Designing a minibinder against a fungal NACHT-NTPase N-terminal domain

The target comes from a Sordariomycetes protein annotated as containing a NACHT-NTPase and P-loop NTPases N-terminal domain, and the sequence used may be just one domain of it. The binding site lies across two helical stretches and mixes charged side chains with small and aromatic ones.

Target sequence: MPGEATKSQVLRSLDEAAYAFKRTIKSCDAIQDVAGLPEAFPVVAKRLSVLVALLESMKTYLETGQETQEIKEKYTAVYQLAEVSRKQAGYLQDLFVAVTAANDAVPKLERYRKAVADGDGTRIESVLKDLLERAVNVAVAPLVGDDLIKELQEALEEVAALKPSLKEDPKGAVTLNNYSEGSQFYHGGKGNQNHCSGGIQITGDSATNNITSDNKSRPAN

Starting binder, 65 residues: SRLRRIIRRYYSEEEGRFLYRAVEEWERTGDVDRFIAFLYRAADRGKIKFNVFFELMDAARALAQ

Here is the predicted structure of the unmutated complex.
């Protein structure tokens, strides 16, 4: 049954997600000059570590703690968080990589805007906000300690207070894609497709995150 | 094979040759853990993107069940 995650699947997914975030954090360290980037970049880079700590804490608890029925009921939610995390870490990495070079002919903000449009359509701070919101819902005692729960809340508050990293709200703002699949789309992505061009394509009929695998030519070297 | 289809989606024959060789080795030995370890090394060295890395790992685990 795909709806139920085993302990082994959960542990493996936690490892994979933590690995992906650790690699993404290294990409943050590669940014040569943060001048001119939206404030969201340093804040997101700083707060990614709390997600690594969370994933590792949950793994440790599941390996060593009591496996009560209450904890078993959390396996699927923890698994889902880890699976979303490893996918979004890849997108976050693409956003950081887009702005790595200091002296590119294309300004950093434009490279960022294009990376958003080519990818998920989601602003960098919105990605982390969504991950932190999901994490807060999963992070309960005894699975996660009180200090880490508090740190998650503080990270969420800081990220939620950020000014939008893009001045013009991309149409089809994927943050409005709140999973009311087919309902909250407010149909910027459907009926009135106006093709919020950058944004709407991202929320098109297919999973937006796989649009880039159009089977266009292989690597765009 | 499902793995080769994934590789072909993202890489030319020449670019993907190292991946095809790893798939052949897995097919010969049956050792999925060695294949997964190979994928981690490739990702660590920046030779494959995360989406390809996870797609191949997920497919390999499904095939090894």
């Amino acid at each position: 049954m795909p709806g139920e995650a085993t302990k082994s699947q959960v542990l493996r997914s936690l490892d994979e997600a933590a690995y992906a975030f650790k690699r993404t954090i290294k990409s943050c360290d590669a940014i040569q000059d943060v001048a001119g980037l939206p404030e969201a970049f340093p804040v997101v880079a700083k707060r990614l570590s709390v997600l690594v700590a969370l994933l590792e804490s949950m793994k440790t608890y599941l390996e060593t703690g009591q496996e009560t029925q209450e904890i078993k009921e959390k396996y699927t939610a923890v698994y889902q968080l880890a699976e979303v995390s490893r996918k979004q870490a890849g997108y976050l990495q693409d956003l950081f990589v887009a702005v790595t070079a200091a002296n590119d002919a294309v300004p950093k903000l434009e490279r960022y805007r294009k990376a958003v449009a080519d990818g998920d359509g989601t602003r960098i701070e919105s990605v982390l906000k969504d991950l932190l919101e999901r994490a807060v819902n999963v992070a309960v005692a005894p699975l996660v300690g009180d200090d880490l729960i508090k740190e998650l809340q503080e990270a969420l508050e800081e990220v939620a207070a950020l000014k939008p990293s893009l001045k013009e709200d991309p149409k089809g703002a994927v943050t409005l894609n709140n999973y009311s699949e087919g309902s909250q789309f407010y149909h910027g992505g459907k009926g009135n497709q106006n093709h919020c061009s950058g944004g709407i394509q991202i929320t098109g009929d297919s999973a937006t995150n796989n649009i880039t695998s159009d089977n266009k030519s292989r690597p765009a070297n | 094979s499902r793995l080769r289809r994934i590789i072909r989606r993202y890489y030319s024959e020449e670019e993907g040759r190292f991946l095809y060789r790893a798939v052949e080795e897995w097919e010969r030995t049956g050792d999925v853990d060695r294949f997964i370890a190979f994928l981690y090394r490739a990702a660590d060295r920046g030779k494959i993107k995360f989406n390809v890395f996870f797609e191949l790992m997920d497919a390999a685990r499904a095939l090894a069940q």

All structures and outcomes here come from a structural model, so they are plausible predictions that no experiment has checked.

One stretch of the site runs from target R12 to T24, the other from R86 to D94. The binder initially faces them with its third and fourth helices. Each step mutates the working design, meaning the best binder so far, and is compared with it.

1. Problem: How does the binder fare with R61→N? Solution: It is predicted to bind more weakly. On the fourth helix, R61 forms a salt bridge with target E16 and lies against target R12, despite their shared positive charge. Asparagine is short and neutral, so it probably gives up both the bridge and the packing. The model cannot place this variant with confidence, and R61 stays.

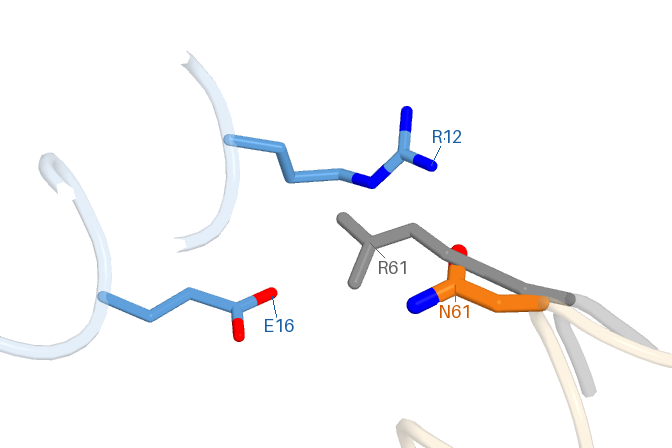
R61→N near target R12 and E16, with the old side chain gray, the new one orange and target residues blue. Only one of the repeated predictions is pictured each time, with dashes for its possible hydrogen bonds; the text counts only contacts that most of the models share.

2. Problem: What comes of E15→R + E25→R + Y40→F? Solution: The calculation strongly disfavors the set and finds no reliable pose. Y40, on the third helix, rests against target Y19; phenylalanine keeps its ring but lacks the hydroxyl. The two glutamates, on the second helix, have no steady target contact, though reversing both makes the binder much more positive. Either kind of change could be responsible, and none is kept.

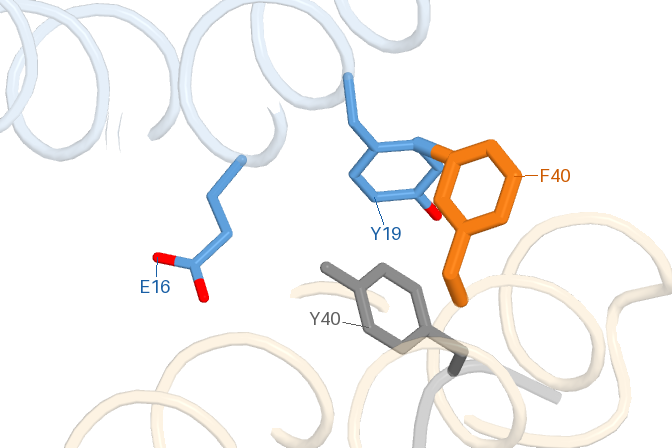
Y40→F with target E16 and Y19.

3. Problem: What is the effect of Y10→W + D58→N? Solution: Much weaker binding is predicted, with an uncertain placement. Y10, on the first helix, has no lasting contact with the target. D58, on the fourth, pairs with target R86 while lying near the like-charged target E83. Asparagine would ease that repulsion but forfeit the salt bridge, perhaps a poor exchange, although the bulkier tryptophan may also matter. Both are dropped.

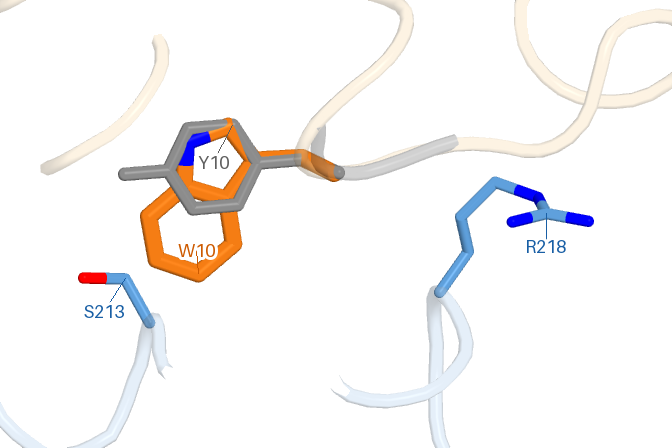
Y10→W with target S213 and R218.

4. Problem: How does D44→F + M57→K + D58→I compare? Solution: It is heavily disfavored by the calculation. D44, on the third helix, packs against and hydrogen-bonds to target Y19, and forms a salt bridge with target R23. M57 lies against target E16, and D58 pairs with target R86. Hydrophobic replacements for the aspartates remove two charge pairs, which a lysine near E16 may be unable to offset. No dependable pose emerges, and the set is discarded.

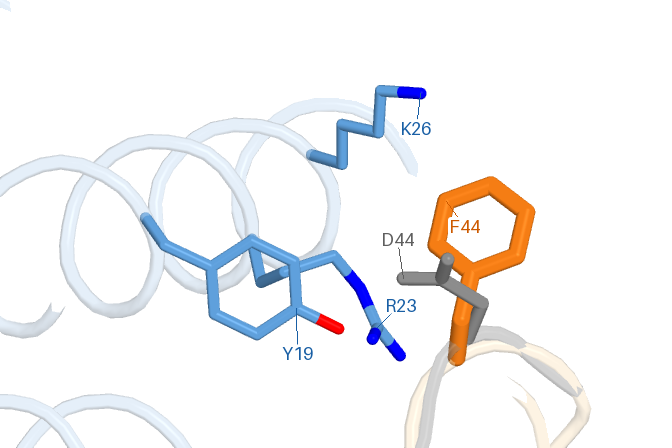
D44→F with target Y19, R23 and K26.

5. Problem: What happens with R61→K? Solution: This variant is predicted to bind far more weakly, and its position on the target is unresolved. Lysine keeps the positive charge, so charge alone seems insufficient here. Arginine's flat guanidinium group can offer target E16 two hydrogen bonds and lie against target R12, which lysine does less well. The contacts do not explain why lysine fares worse than asparagine. Arginine is retained.

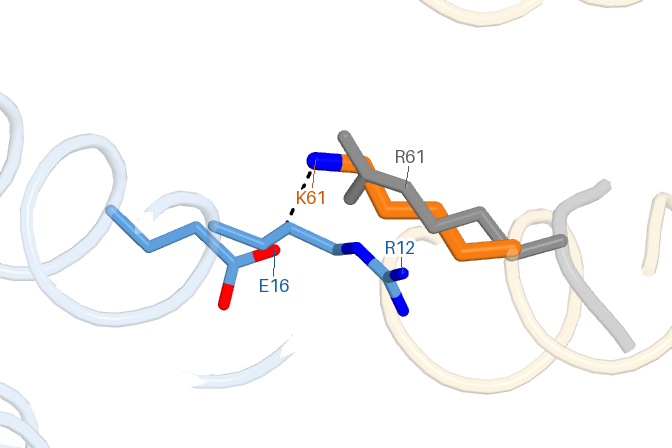
R61→K beside target R12 and E16.

6. Problem: How does the calculation judge A43→L? Solution: The mutation is disfavored. A43, on the third helix, engages target R23 through a backbone hydrogen bond, which requires a close approach. A branched leucine may crowd that spot, though without a trustworthy pose this remains an inference. The working design is unchanged.

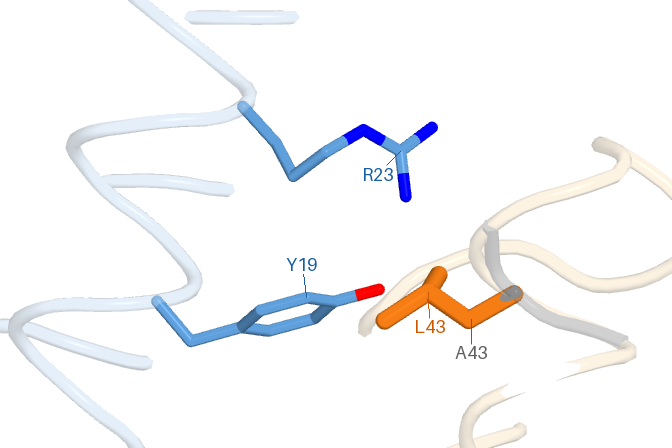
A43→L near target Y19 and R23.

7. Problem: What follows from Y11→Q + S12→Q + R61→E? Solution: Binding is predicted to weaken, and the model settles on no clear arrangement. Binder Y11 and S12 sit in a loop without steady target contacts. Glutamate at 61 could attract target R12, but it would also face target E16 with a like charge where a salt bridge used to be. That is a plausible cause, though the loop mutations are not tested separately. All three are left behind.

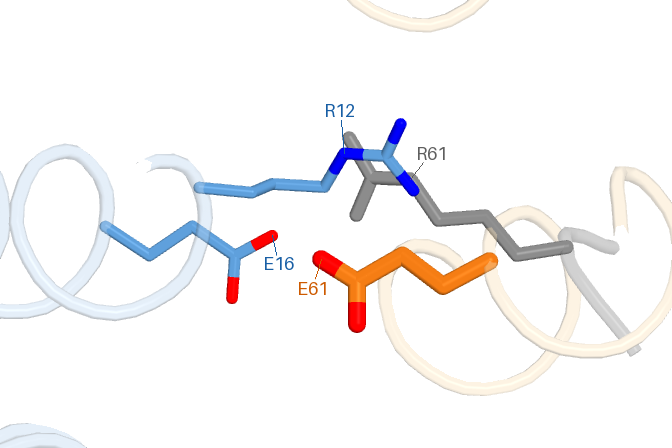
R61→E with target R12 and E16.

8. Problem: What does F18→V + A43→S do? Solution: The pair is predicted to bind more tightly, in a different pose. Position 18, on the second helix, has no steady target contact before or after. S43 keeps the backbone hydrogen bond to target R23, adds hydrogen bonds to target Y19 and R23, and packs against Y19. A small hydroxyl-bearing side chain appears to suit a spot where leucine does not, though V18 could contribute by altering the binder's own packing. This becomes the working design.

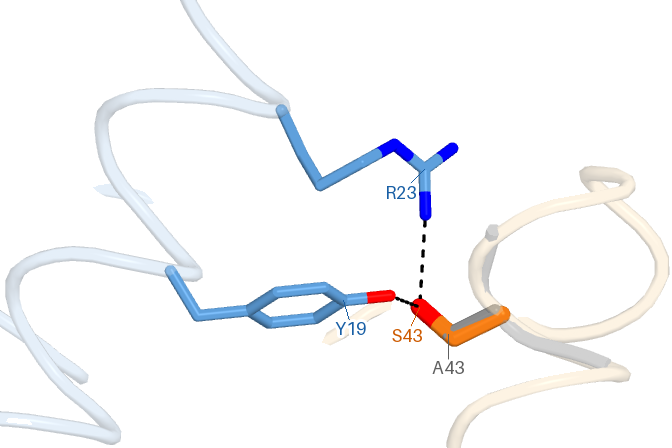
A43→S with target Y19 and R23.

9. Problem: Where does S12→H + Y40→R + F50→Y lead? Solution: The calculation disfavors it by a wide margin and offers no convincing pose. Binder S12 has no regular partner on the target. Y40→R trades the ring lying on target Y19 for a flexible, charged chain. F50, on the fourth helix, packs against target A20, R23, G90 and Q93, and tyrosine adds a polar group there. With two packing positions changed together, the cost cannot be assigned. The set is not adopted.

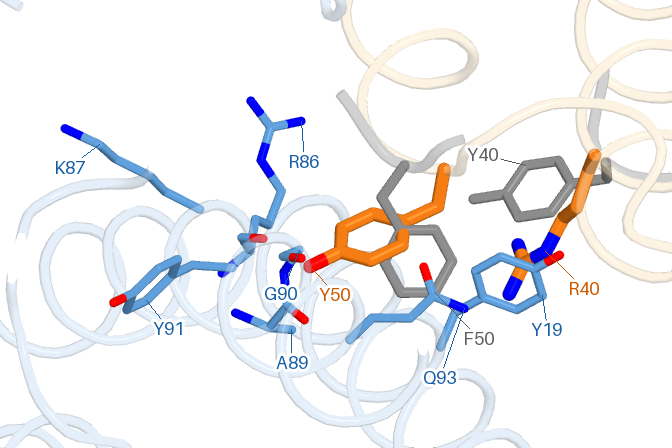
F50→Y and Y40→R with target Y19, R86, G90 and Q93 among the residues drawn.

10. Problem: How about R9→K + Y40→R + K49→S? Solution: Predicted binding is much weaker, and the placement is doubtful. R9, on the first helix, makes no consistent target contact. In the working design, loop residue K49 forms a salt bridge with target D94, which serine cannot reproduce. Y40 again loses the ring that meets target Y19. Either loss could matter, and the original residues stay.

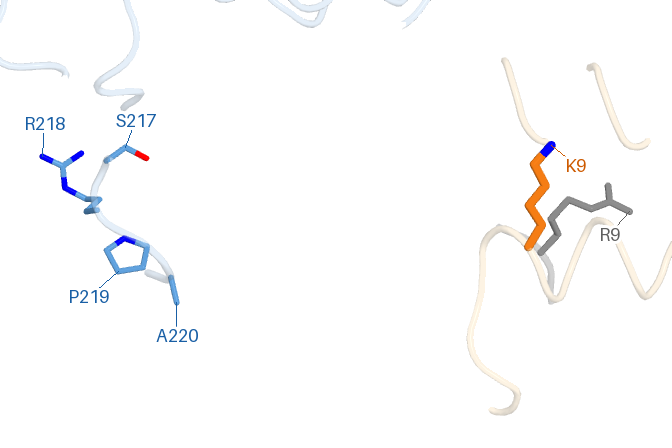
R9→K with target S217, R218, P219 and A220.

11. Problem: What does F50→Y do by itself? Solution: It is strongly disfavored by the calculation, with no well-defined complex. The only addition is a hydroxyl, at a position that fits against small target residues, A20 and G90, flanked by R23 and Q93. There may be no room for it, or no hydrogen-bond partner to compensate for burying it. This mutation could also be enough to account for step 9. F50 carries on.

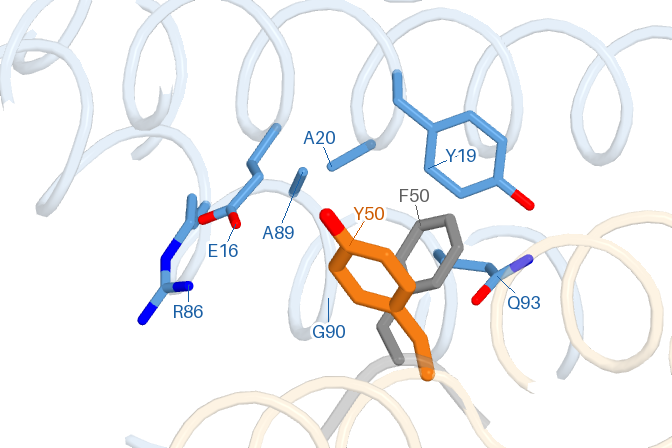
F50→Y with target A20, G90, Q93 and nearby residues.

12. Problem: What results from Y10→S + S43→E + R61→Q? Solution: The variant is predicted to bind far more weakly and cannot be positioned reliably. Y10 only grazes target R218. Glutamate at 43 might pair with target R23, but it is larger than the serine nestled against R23 and Y19. Glutamine at 61 gives up the salt bridge to target E16. The result agrees with earlier steps at 43 and 61 without isolating either, and nothing is carried forward.

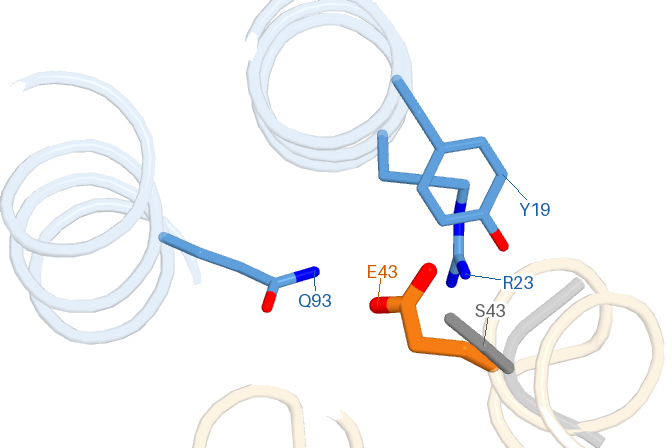
S43→E with target Y19, R23 and Q93.

13. Problem: How is E15→Q + D58→G rated? Solution: The calculation weighs heavily against it, leaving the pose uncertain. E15 has no steady contact to lose. D58 now lies near the like-charged target E16 but still pairs with target R86. Glycine removes that salt bridge and also tends to destabilize a helix, so it is the likelier cause. Neither mutation is kept.

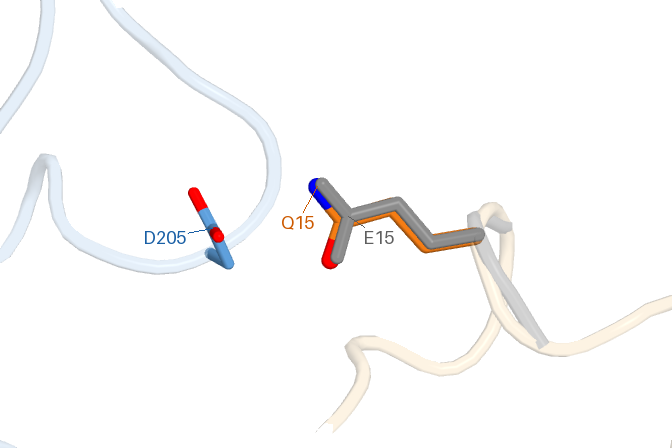
E15→Q with target D205.

14. Problem: What changes with R9→L + N51→R + F54→L? Solution: A large loss of binding is predicted, with no secure pose. Neither R9 nor N51 touches the target consistently. F54, on the fourth helix, spans target E16, A20 and R86, and leucine may be too small to cover that surface. The new arginine at 51 could also be unwelcome on a site already rich in arginine. The working design stands.

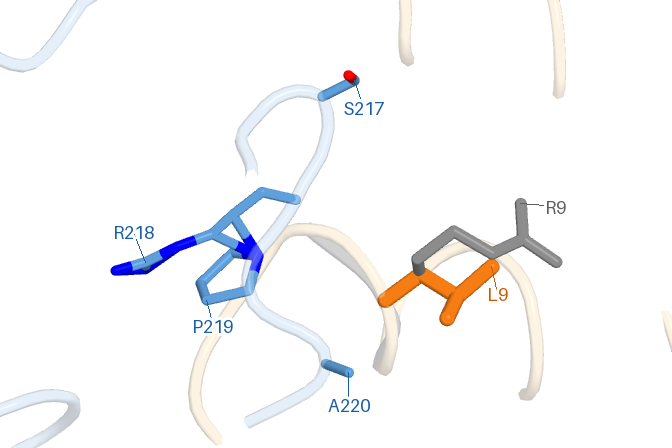
R9→L with target S217, R218, P219 and A220.

15. Problem: How does E15→D + R61→K turn out? Solution: It is sharply disfavored, and the model again fails to place the binder. E15→D shortens a side chain with no steady target partner. R61→K removes the guanidinium group that meets target E16 and R12. Since lysine alone is similarly costly in step 5, it probably explains this result too. Both mutations are set aside.

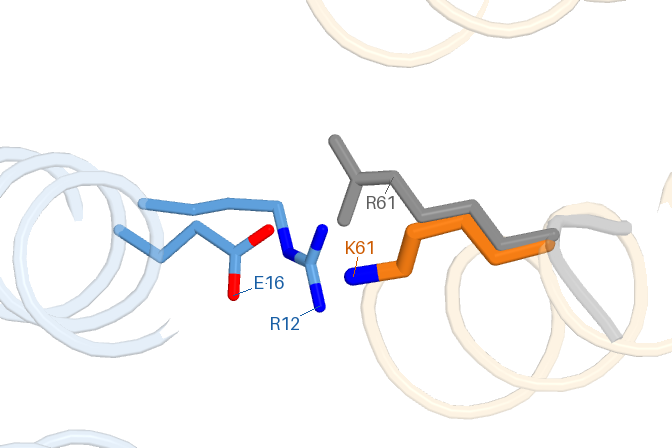
R61→K near target R12 and E16.

16. Problem: What is the outcome of F53→M? Solution: The binder is predicted to bind much more tightly. Position 53, on the fourth helix, packs against target Y19 with either side chain, but the pose shifts. F54 now reaches Y19 too, while S43 and D44 stop packing against it and D44 loses a backbone hydrogen bond to it. Flexible methionine may fit around the tyrosine better than a rigid ring, though the contacts alone do not explain so large a gain. M53 joins the working design.

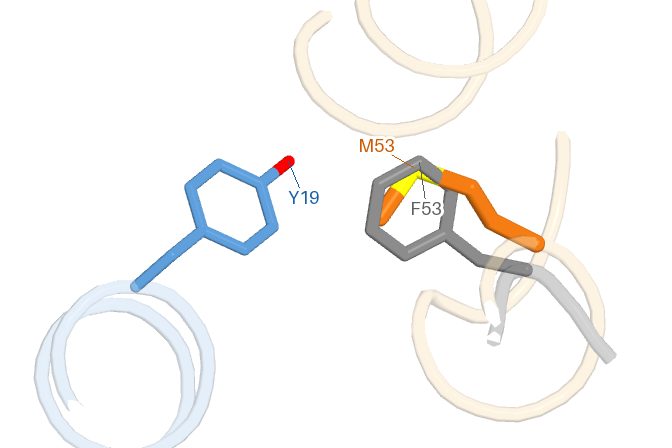
F53→M against target Y19.

17. Problem: What comes of E14→R + R45→A + F50→L? Solution: The calculation favors the set, and the pose shifts. Positions 14, in a loop, and 45, on the third helix, have no steady target contact before or after. L50 keeps the packing on target A20, R23, G90 and Q93, loses A89, and gains Y19 and a backbone hydrogen bond to Q93. Elsewhere, N51 meets target G90, S43 packs on Y19 again, and D44 gains a backbone hydrogen bond to R23. S43 loses one hydrogen bond to R23, and F54 leaves Y19. The smaller leucine may let the helix settle closer, but its share is not isolated. All three are carried forward.

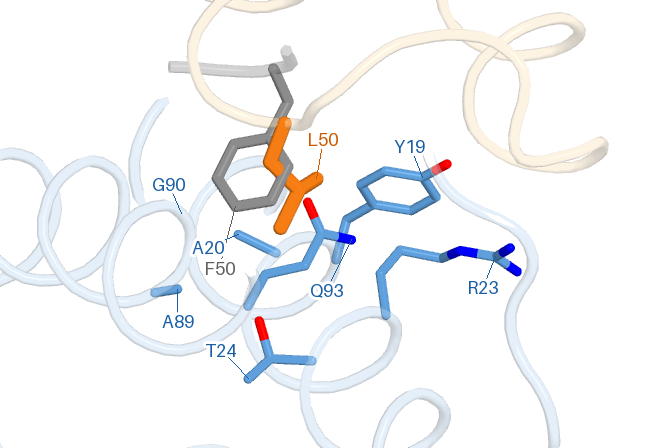
F50→L with target Y19, A20, R23, G90, Q93 and their neighbors.

18. Problem: How does A45→R + L50→F + M53→F perform? Solution: It is predicted to bind much more weakly, in a different pose. R45 has no steady target contact. F53 still touches target Y19, and F50 still packs on target A20, R23, G90 and Q93, but position 50 loses its contact with Y19 and its backbone hydrogen bond to Q93. Undoing F53→M probably accounts for much of the drop, given step 16. The reversions are rejected.

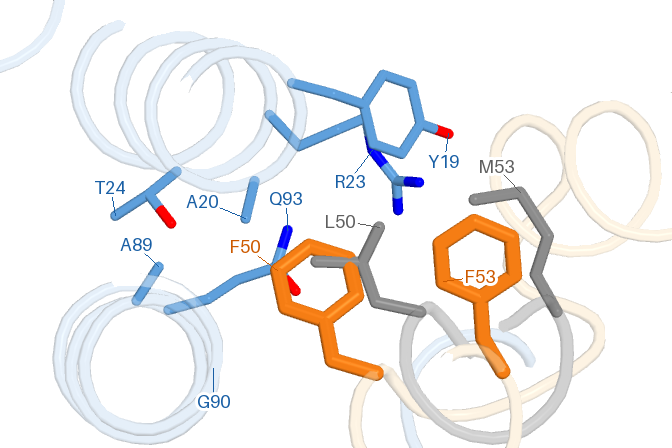
L50→F and M53→F with target Y19, A20, R23, G90, Q93 and their neighbors.

The best design overall comes from step 17 and carries E14→R + F18→V + A43→S + R45→A + F50→L + F53→M. It is predicted to bind far more tightly than the starting binder, through a confidently modelled interface.

Final sequence: SRLRRIIRRYYSEREGRVLYRAVEEWERTGDVDRFIAFLYRASDAGKIKLNVMFELMDAARALAQ

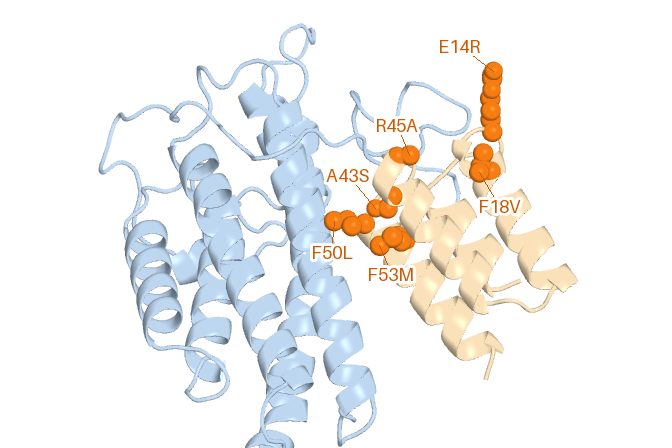
The final complex, with the target pale blue, the binder pale orange and side chains that differ from the start as orange spheres.

Against this target, the predictions favor a binder that surrounds target Y19. Binder Y40 and M53 pack against it, and methionine over phenylalanine at 53 is the one gain traced to a single mutation. A small polar serine at 43 and an aspartate at 44 supply hydrogen bonds to target Y19 and R23. Position 50 appears to need a compact hydrophobic side chain, such as leucine, against target A20 and G90, with N51 alongside and F54 covering target E16, A20 and R86.

The predictions also favor keeping two salt bridges, binder D58 to target R86 and binder R61 to target E16, even with like charges nearby. They argue against tyrosine at 50, a bulky residue at 43, and replacing arginine at 61, even with lysine. Substitutions at 40, 44, 54 and 58 are disfavored only in combination with others, so the case for preserving those residues is less direct.